The antibody Fv described here covers a surface of the bacterial protein YcfA made of two loops, the strands beside them and parts of nearby helices. Lysine, arginine and histidine side chains are prominent across this patch.

Target sequence: MKSISGKQLCKIVEQKGWVLKRITGSHHIYENPELEQILSIPVHRNQDLKVGTLRALMKIARLSEEDLL

Starting Fv: VH: QVQLVQSGAEVKKPGASVKVSCKGSGYTITYYLLHWVRQAPGQRLEWIGEIEPQYGEPKYNQKFKGRVTLTVDISASTAYMELSSLRSEDTAVYYCARDDDKGVPAIWGQGTLVTVSS VL: DVVMTQSPLSLPVTPGEPASISCRSSQSLLDSDGDNYLNWYLQKPGQSPQLLIYGASNRASGVPDRFSGSGSGTDFTLKISRVEAEDVGVYYCMQEYKDTITFGQGTKVEIK

The predicted pose of the binder on its target:
Amino acid sequence: MKSISGKQLCKIVEQKGWVLKRITGSHHIYENPELEQILSIPVHRNQDLKVGTLRALMKIARLSEEDLL
Amino acid sequence: QVQLVQSGAEVKKPGASVKVSCKGSGYTITYYLLHWVRQAPGQRLEWIGEIEPQYGEPKYNQKFKGRVTLTVDISASTAYMELSSLRSEDTAVYYCARDDDKGVPAIWGQGTLVTVSS
Amino acid sequence: DVVMTQSPLSLPVTPGEPASISCRSSQSLLDSDGDNYLNWYLQKPGQSPQLLIYGASNRASGVPDRFSGSGSGTDFTLKISRVEAEDVGVYYCMQEYKDTITFGQGTKVEIK
């Protein structure tokens, strides 16, 4: 699986109904009312996320690899 | 008050290692990217690497890969940079620097002079 | 590597006069969202670097309005409208576009 940046992941989760609540440091904190979940996405300029971090975030966000396309 | 306080000056011989600490106070270290930057006498600033504390993921300038290790102890609010196989050209002031909420290194430690001499 | 080139490297100024520092990047620092990943720092004698400008043109908190940044892509400029004695030191541009951070050579500003 090819990784993406935290910045790109933020755009994707917003399209999937996640709402940005606040930014704390480099972390963009999202909520999804329908899932009662919080998603903390590290955004480090245009740098790609490590694949392990991306997989963990995708699990919380209920994303498949197809959603990253 | 947000502060980064670094460990004291070090004098080392070639071939040794040094470990510099950077203690953060006044904020939650978990959410802020931390950089290490050095400056040799009369030279420009040089980025060594960075570490993302929540996920424990370092990234290194390739120039230093293999000789530098970045770690963080969240419970102690302290980050560490260890540089091994020291050479005289590693003589520099070493800084830690924390990103602000805009992702820009804005809070800097006071610097740690590391002198490598035979 | 992204190479950052500053000019001039030494800039003696008379207090009250303007100063201008150029920074050129070997690669574009402009992303698809229109953001430039170029920052300016001042390192006063004996001190740690302090952030002046981020994102090419935004002043950091507490930075006087005599400092301004401009430019996009590969060419950037820092201007000081009226140099004061407290402005002496070395000015660095810095890029943080993607995987690396690199600094320019520095411009030493001093009172003549």
């Amino acid at each position: 699986m090819k990784s993406i940046s935290g910045k790109q992941l933020c755009k994707i989760v917003e399209q999937k109904g996640w709402v940005l609540k606040r930014i704390t440091g480099s972390h963009h904190i999202y909520e999804n009312p329908e899932l009662e979940q919080i998603l903390s996405i590290p955004v480090h300029r245009n740098q790609d996320l490590k694949v392990g971090t991306l997989r963990a975030l995708m699990k919380i966000a209920r994303l498949s690899e197809e959603d990253l396309l | 008050q947000v502060q980064l306080v670094q460990s004291g000056a070090e004098v080392k011989k070639p071939g040794a290692s040094v470990k510099v600490s950077c203690k953060g106070s006044g904020y939650t270290i978990t959410y802020y990217l931390l950089h290490w930057v050095r400056q040799a006498p009369g030279q420009r600033l040089e980025w060594i690497g960075e570490i993302e504390p929540q996920y424990g993921e370092p990234k290194y300038n390739q120039k230093f890969k293999g000789r530098v290790t970045l770690t963080v102890d969240i419970s102690a609010s302290t980050a560490y940079m260890e540089l091994s196989s020291l050479r005289s050209e590693d003589t520099a002031v070493y800084y830690c620097a924390r990103d602000d909420d805009k992702g820009v290194p804005a809070i800097w430690g006071q610097g740690t002079l590391v002198t490598v001499s035979s | 590597d992204v190479v950052m080139t500053q000019s001039p490297l030494s800039l003696p100024v008379t207090p009250g006069e303007p100063a201008s520092i150029s920074c050129r990047s070997s690669q574009s620092l402009l992303d698809s969202d229109g953001d430039n990943y170029l920052n300016w720092y001042l390192q006063k004698p004996g001190q740690s670097p302090q952030l002046l400008i981020y994102g090419a043109s935004n002043r950091a908190s507490g930075v006087p309005d005599r400092f301004s940044g401009s430019g996009s892509g590969t060419d950037f400029t820092l201007k000081i409208s009226r140099v004061e004695a407290e402005d002496v030191g070395v000015y660095y541009c810095m890029q943080e576009y993607k995987d690396t951070i690199t600094f320019g050579q520095g411009t030493k500003v001093e009172i003549k």

All structures are modelled, and each mutation's effect on binding is assessed by computation rather than by experiment. Antibody residues carry the prefix H: (heavy chain) or L: (light chain) and are numbered sequentially along each chain; target residues have no prefix. Each candidate is built from and compared with the parent sequence, the best design so far.

## Candidate 1

D to R at position L:33 is paired with Y to L at position L:97. The aspartate forms salt bridges with K7 and K11, and the tyrosine's backbone hydrogen-bonds to N46. The pair is predicted to be strongly deleterious. No reliable binding pose emerges, plausibly because the arginine faces two like-charged lysines.

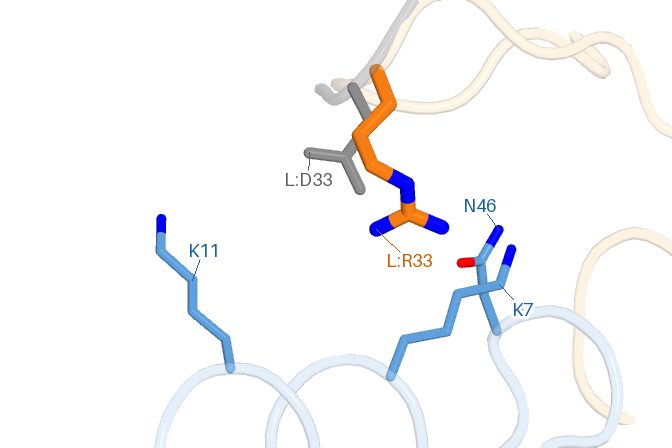
D to R at position L:33 near K7, K11 and N46, with the old side chain gray, the new one orange and target residues blue. In every panel, a dashed line is a polar contact in that particular model; the description keeps to bonds found in a majority of the models.

## Candidate 2

The mutations are E to D at position H:52 and K to R at position H:59. The glutamate hydrogen-bonds to H27 and rests against P42 and H44, while the lysine touches Q47.

This combination is predicted to be strongly beneficial and becomes the parent sequence. H:D52 hydrogen-bonds to both H27 and H44. H:R59 lies against K50 and hydrogen-bonds to Q47 and the D48 backbone. The shorter acid may fit the histidines better, and arginine offers more hydrogen-bond donors than lysine, but their contributions cannot be separated.

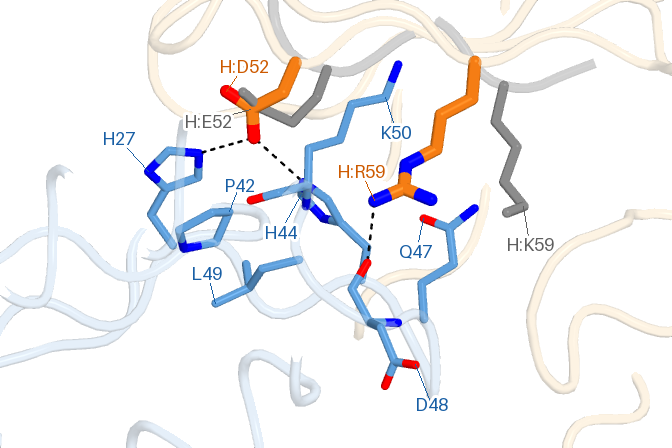
E to D at position H:52 and K to R at position H:59, with H27, H44, Q47, D48 and K50.

## Candidate 3

R to K at position H:59 alters the contact with Q47, D48 and K50, and D to R at position L:33 replaces the partner of K7 and K11. The result is predicted to be strongly deleterious, with no convincing complex. Since the starting design docks with H:K59, repulsion at L:33 is the likelier cause.

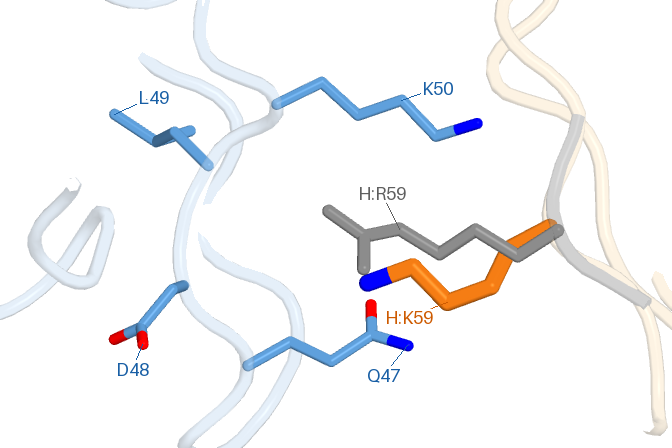
R to K at position H:59, overlaid on the parent's pose beside Q47, D48 and K50.

## Candidate 4

Here D to L at position H:52, which bonds to H27 and H44, accompanies D to E at position L:33, opposite K7 and K11. Together they are predicted to be strongly deleterious, leaving the pose uncertain. Leucine's side chain cannot hydrogen-bond to the histidines, though the longer acid at L:33 may also fit poorly.

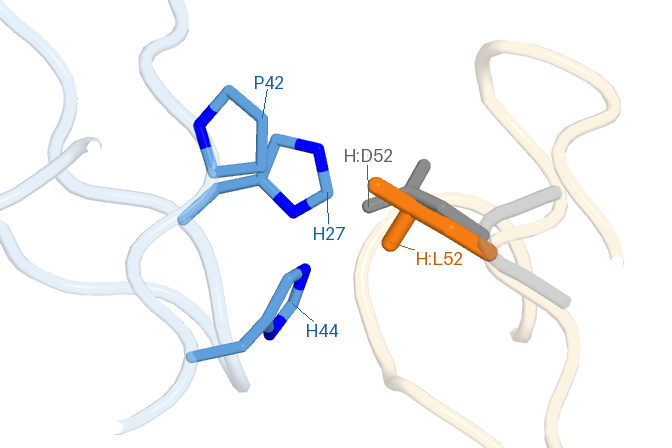
D to L at position H:52, beside H27, P42 and H44.

## Candidate 5

Y to A at position H:31 replaces a ring lying against T24 and H27, and E to R at position L:96 replaces an acid touching R45. This candidate is predicted to be strongly deleterious and cannot be placed reliably. Lost aromatic packing and a positive charge beside R45 could each contribute.

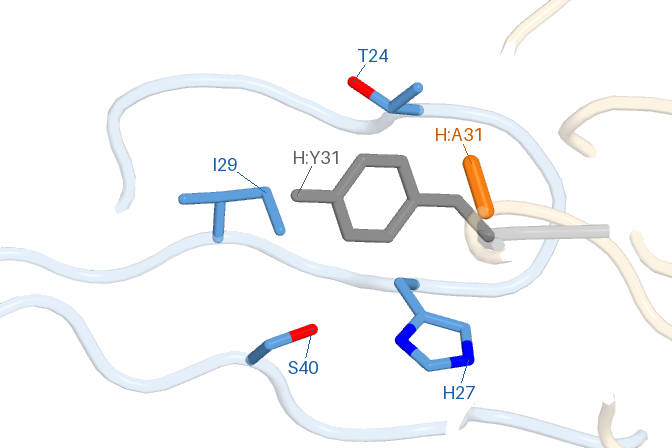
Y to A at position H:31, overlaid on the parent's pose near T24, H27 and I29.

## Candidate 6

Y to R at position H:32 comes with D to I at position H:99. The tyrosine sits against T24 and G25, and the aspartate only grazes S26. The effect is predicted to be strongly deleterious. No dependable pose remains, perhaps because both mutations make the antibody more positive against a basic surface.

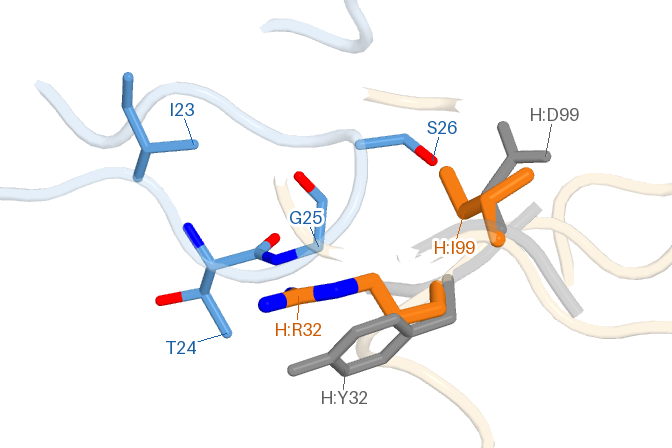
Y to R at position H:32 and D to I at position H:99, overlaid on the parent's pose near T24, G25 and S26.

## Candidate 7

This candidate combines L to W at position H:33, next to H44 and S26, with E to R at position H:50, the salt-bridge partner of R45. It is predicted to be strongly deleterious and yields no trustworthy complex. Tryptophan may crowd H44, while arginine probably repels R45.

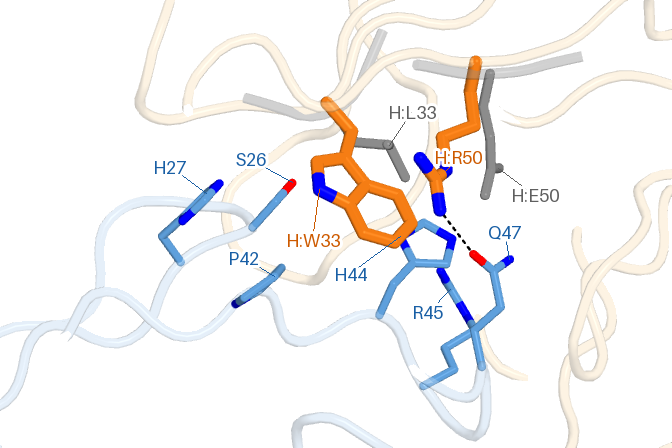
L to W at position H:33 and E to R at position H:50, with S26, H44 and R45.

## Candidate 8

Two acids become neutral: D to S at position H:52, by H27 and H44, and D to N at position L:31, which pairs with K7. These mutations are predicted to be strongly deleterious, and the pose is unresolved. Polarity alone apparently cannot replace a carboxylate at one or both sites.

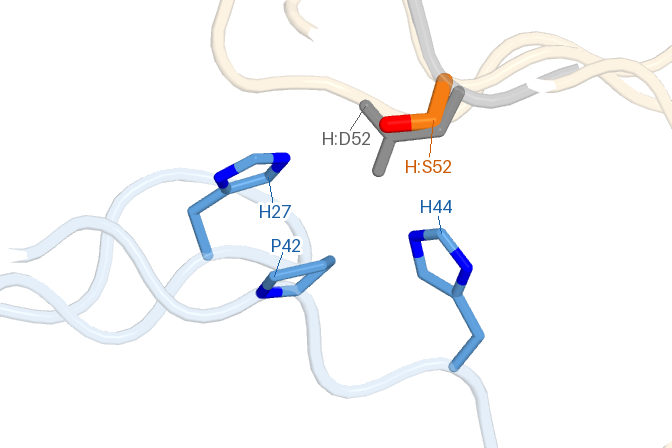
D to S at position H:52, beside H27, P42 and H44.

## Candidate 9

E to D at position L:96 and I to L at position L:101 change two residues that rest against R45. The pair is predicted to be beneficial, and both enter the parent sequence. Each new residue still touches R45, so the contacts do not explain the gain.

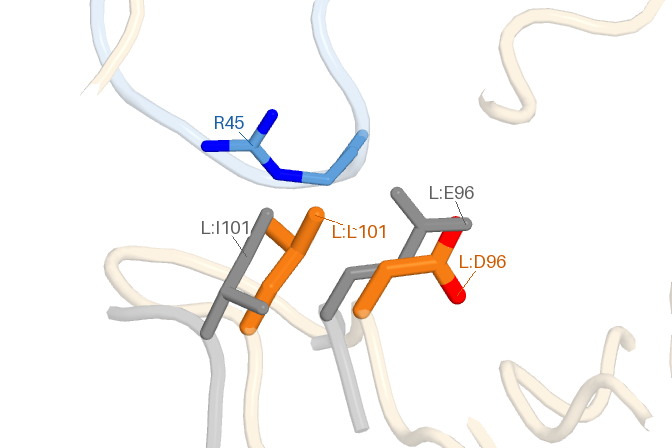
E to D at position L:96 and I to L at position L:101, around R45.

## Candidate 10

The mutations are Y to Q at position H:55, E to W at position H:57, D to S at position H:99 and D to L at position H:100. H:Y55 covers H27, P42 and T53 and bonds to the S40 backbone. H:E57 contacts K50 and T53, while the aspartates skim the loop around S26.

The set is predicted to be strongly deleterious. The antibody shifts, H:Q55 touches only H27, and the other three make no lasting contact. Losing the ring and three negative charges probably loosens the fit.

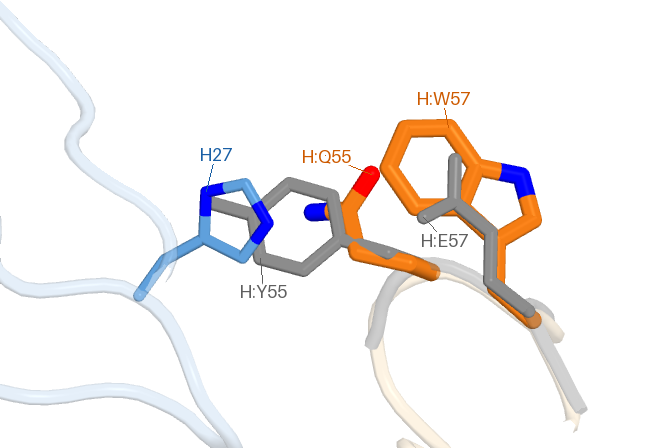
Y to Q at position H:55 and E to W at position H:57, with H27 and the parent overlaid on the new pose.

## Candidate 11

L to M at position H:33 and Y to V at position H:55 join D to G at position L:33 and L to Q at position L:101. The original heavy-chain residues contact H44 and the patch around P42; the light-chain pair contacts K7, K11 and R45. The outcome is predicted to be strongly deleterious, without a credible pose. Removing two salt bridges and a broad ring is a plausible cause.

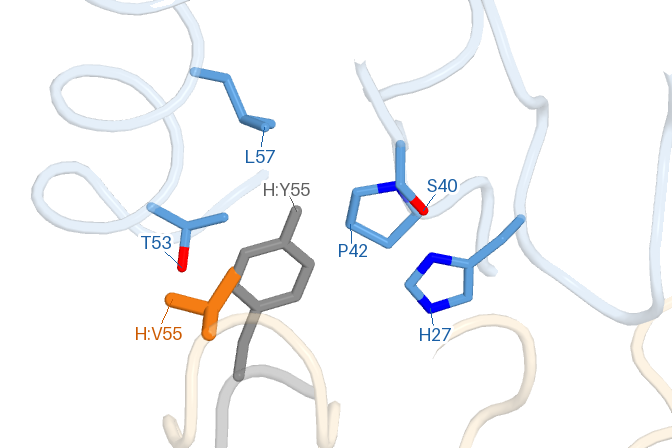
Y to V at position H:55, near H27, S40, P42 and T53.

## Candidate 12

This candidate carries T to N at position H:30, E to H at position H:57, D to S at position H:100 and K to Y at position L:98. H:T30 and H:D100 only brush the target, H:E57 contacts K50 and T53, and L:K98 contacts R45 and N46.

It is predicted to be strongly deleterious. H:H57 keeps the same partners, and the L:Y98 backbone bonds to Q47. Some contacts appear elsewhere, but H:Q54 loses its hydrogen bonds to H27 and S40. That loss, or the removal of two acids, may be responsible.

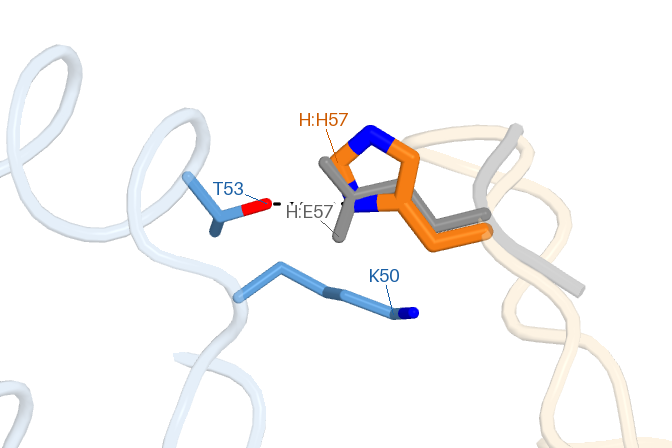
E to H at position H:57, beside K50 and T53.

## Candidate 13

D to E at position H:52 and R to K at position H:59 restore the starting residues. The aspartate bonds to both histidines, and the arginine contacts Q47, D48 and K50. The reversal is predicted to be deleterious. H:E52 still bonds to H27 and H44, whereas H:K59 touches only Q47. This suggests that arginine's extra contacts matter, without isolating their effect.

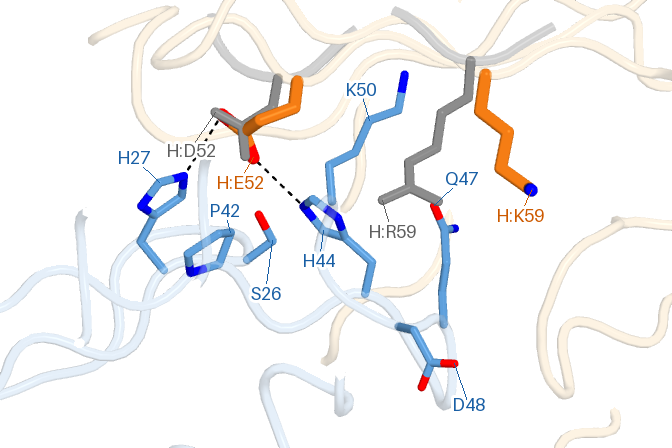
D to E at position H:52 and R to K at position H:59, with H27, H44, Q47, D48 and K50.

## Candidate 14

Y to F at position H:32 and E to R at position H:50 accompany D to T at position L:31 and Y to R at position L:97. H:Y32 touches T24 and G25, the acids pair with R45 and K7, and L:Y97 bonds to N46. The combination is predicted to be strongly deleterious. It finds no settled pose, probably because it removes two salt bridges while adding positive charge.

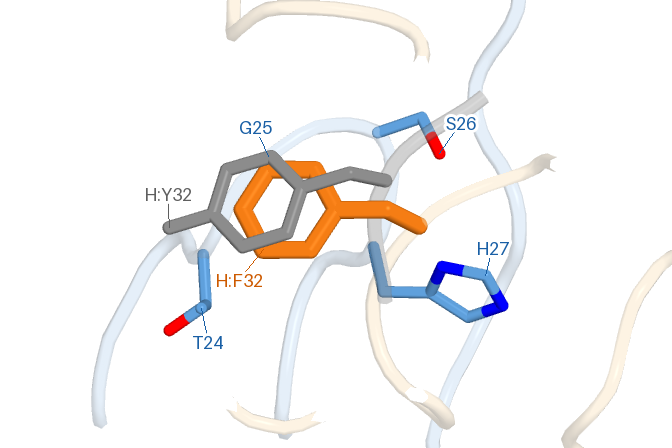
Y to F at position H:32, beside T24, G25, S26 and H27.

## Candidate 15

The mutations are T to Y at position H:30, E to D at position H:57, P to T at position H:58 and L to I at position L:101. H:T30 grazes H27 and H:P58 grazes K50, while H:E57 contacts K50 and T53 and L:L101 touches R45.

The set is predicted to be beneficial and is carried forward. The H:T58 backbone hydrogen-bonds to K50, and the other three keep their contacts. Replacing proline may let the backbone adjust, though H:R59 also ends up close to the like-charged K50. No single mutation can be credited.

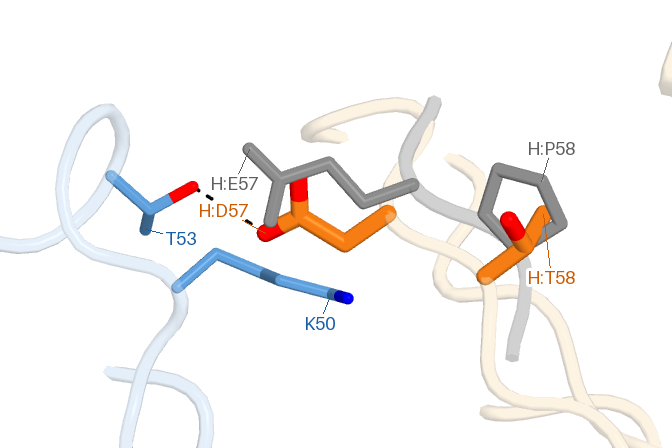
E to D at position H:57 and P to T at position H:58, beside K50 and T53.

## The resulting design

Candidate 15 is the best overall, and its accumulated mutations are predicted to be strongly beneficial relative to the start.

Final Fv: VH: QVQLVQSGAEVKKPGASVKVSCKGSGYTIYYYLLHWVRQAPGQRLEWIGEIDPQYGDTRYNQKFKGRVTLTVDISASTAYMELSSLRSEDTAVYYCARDDDKGVPAIWGQGTLVTVSS VL: DVVMTQSPLSLPVTPGEPASISCRSSQSLLDSDGDNYLNWYLQKPGQSPQLLIYGASNRASGVPDRFSGSGSGTDFTLKISRVEAEDVGVYYCMQDYKDTITFGQGTKVEIK

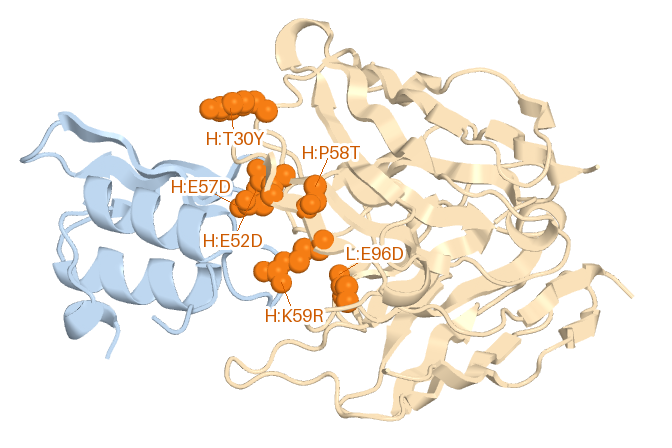
The final complex, with the target pale blue, the antibody pale orange and side chains that differ from the start as orange spheres.

The predictions favor acids facing the target's basic residues: L:D31 and L:D33 at the helix bearing K7 and K11, H:E50 and L:D96 at R45, and H:D57 near K50. They also favor a short acid at H:52 for the two histidines, together with arginine at H:59, where it can hydrogen-bond to the loop around D48. Tyrosines at H:31, H:32 and H:55 supply packing around T24, H27 and P42, while leucine or isoleucine at L:101 sits against R45.

The predictions disfavor combinations that reverse or remove the acidic charges, strip away those rings or add bulk at H:33. Because every candidate changes several residues, these preferences are firmer as a pattern than at any single position.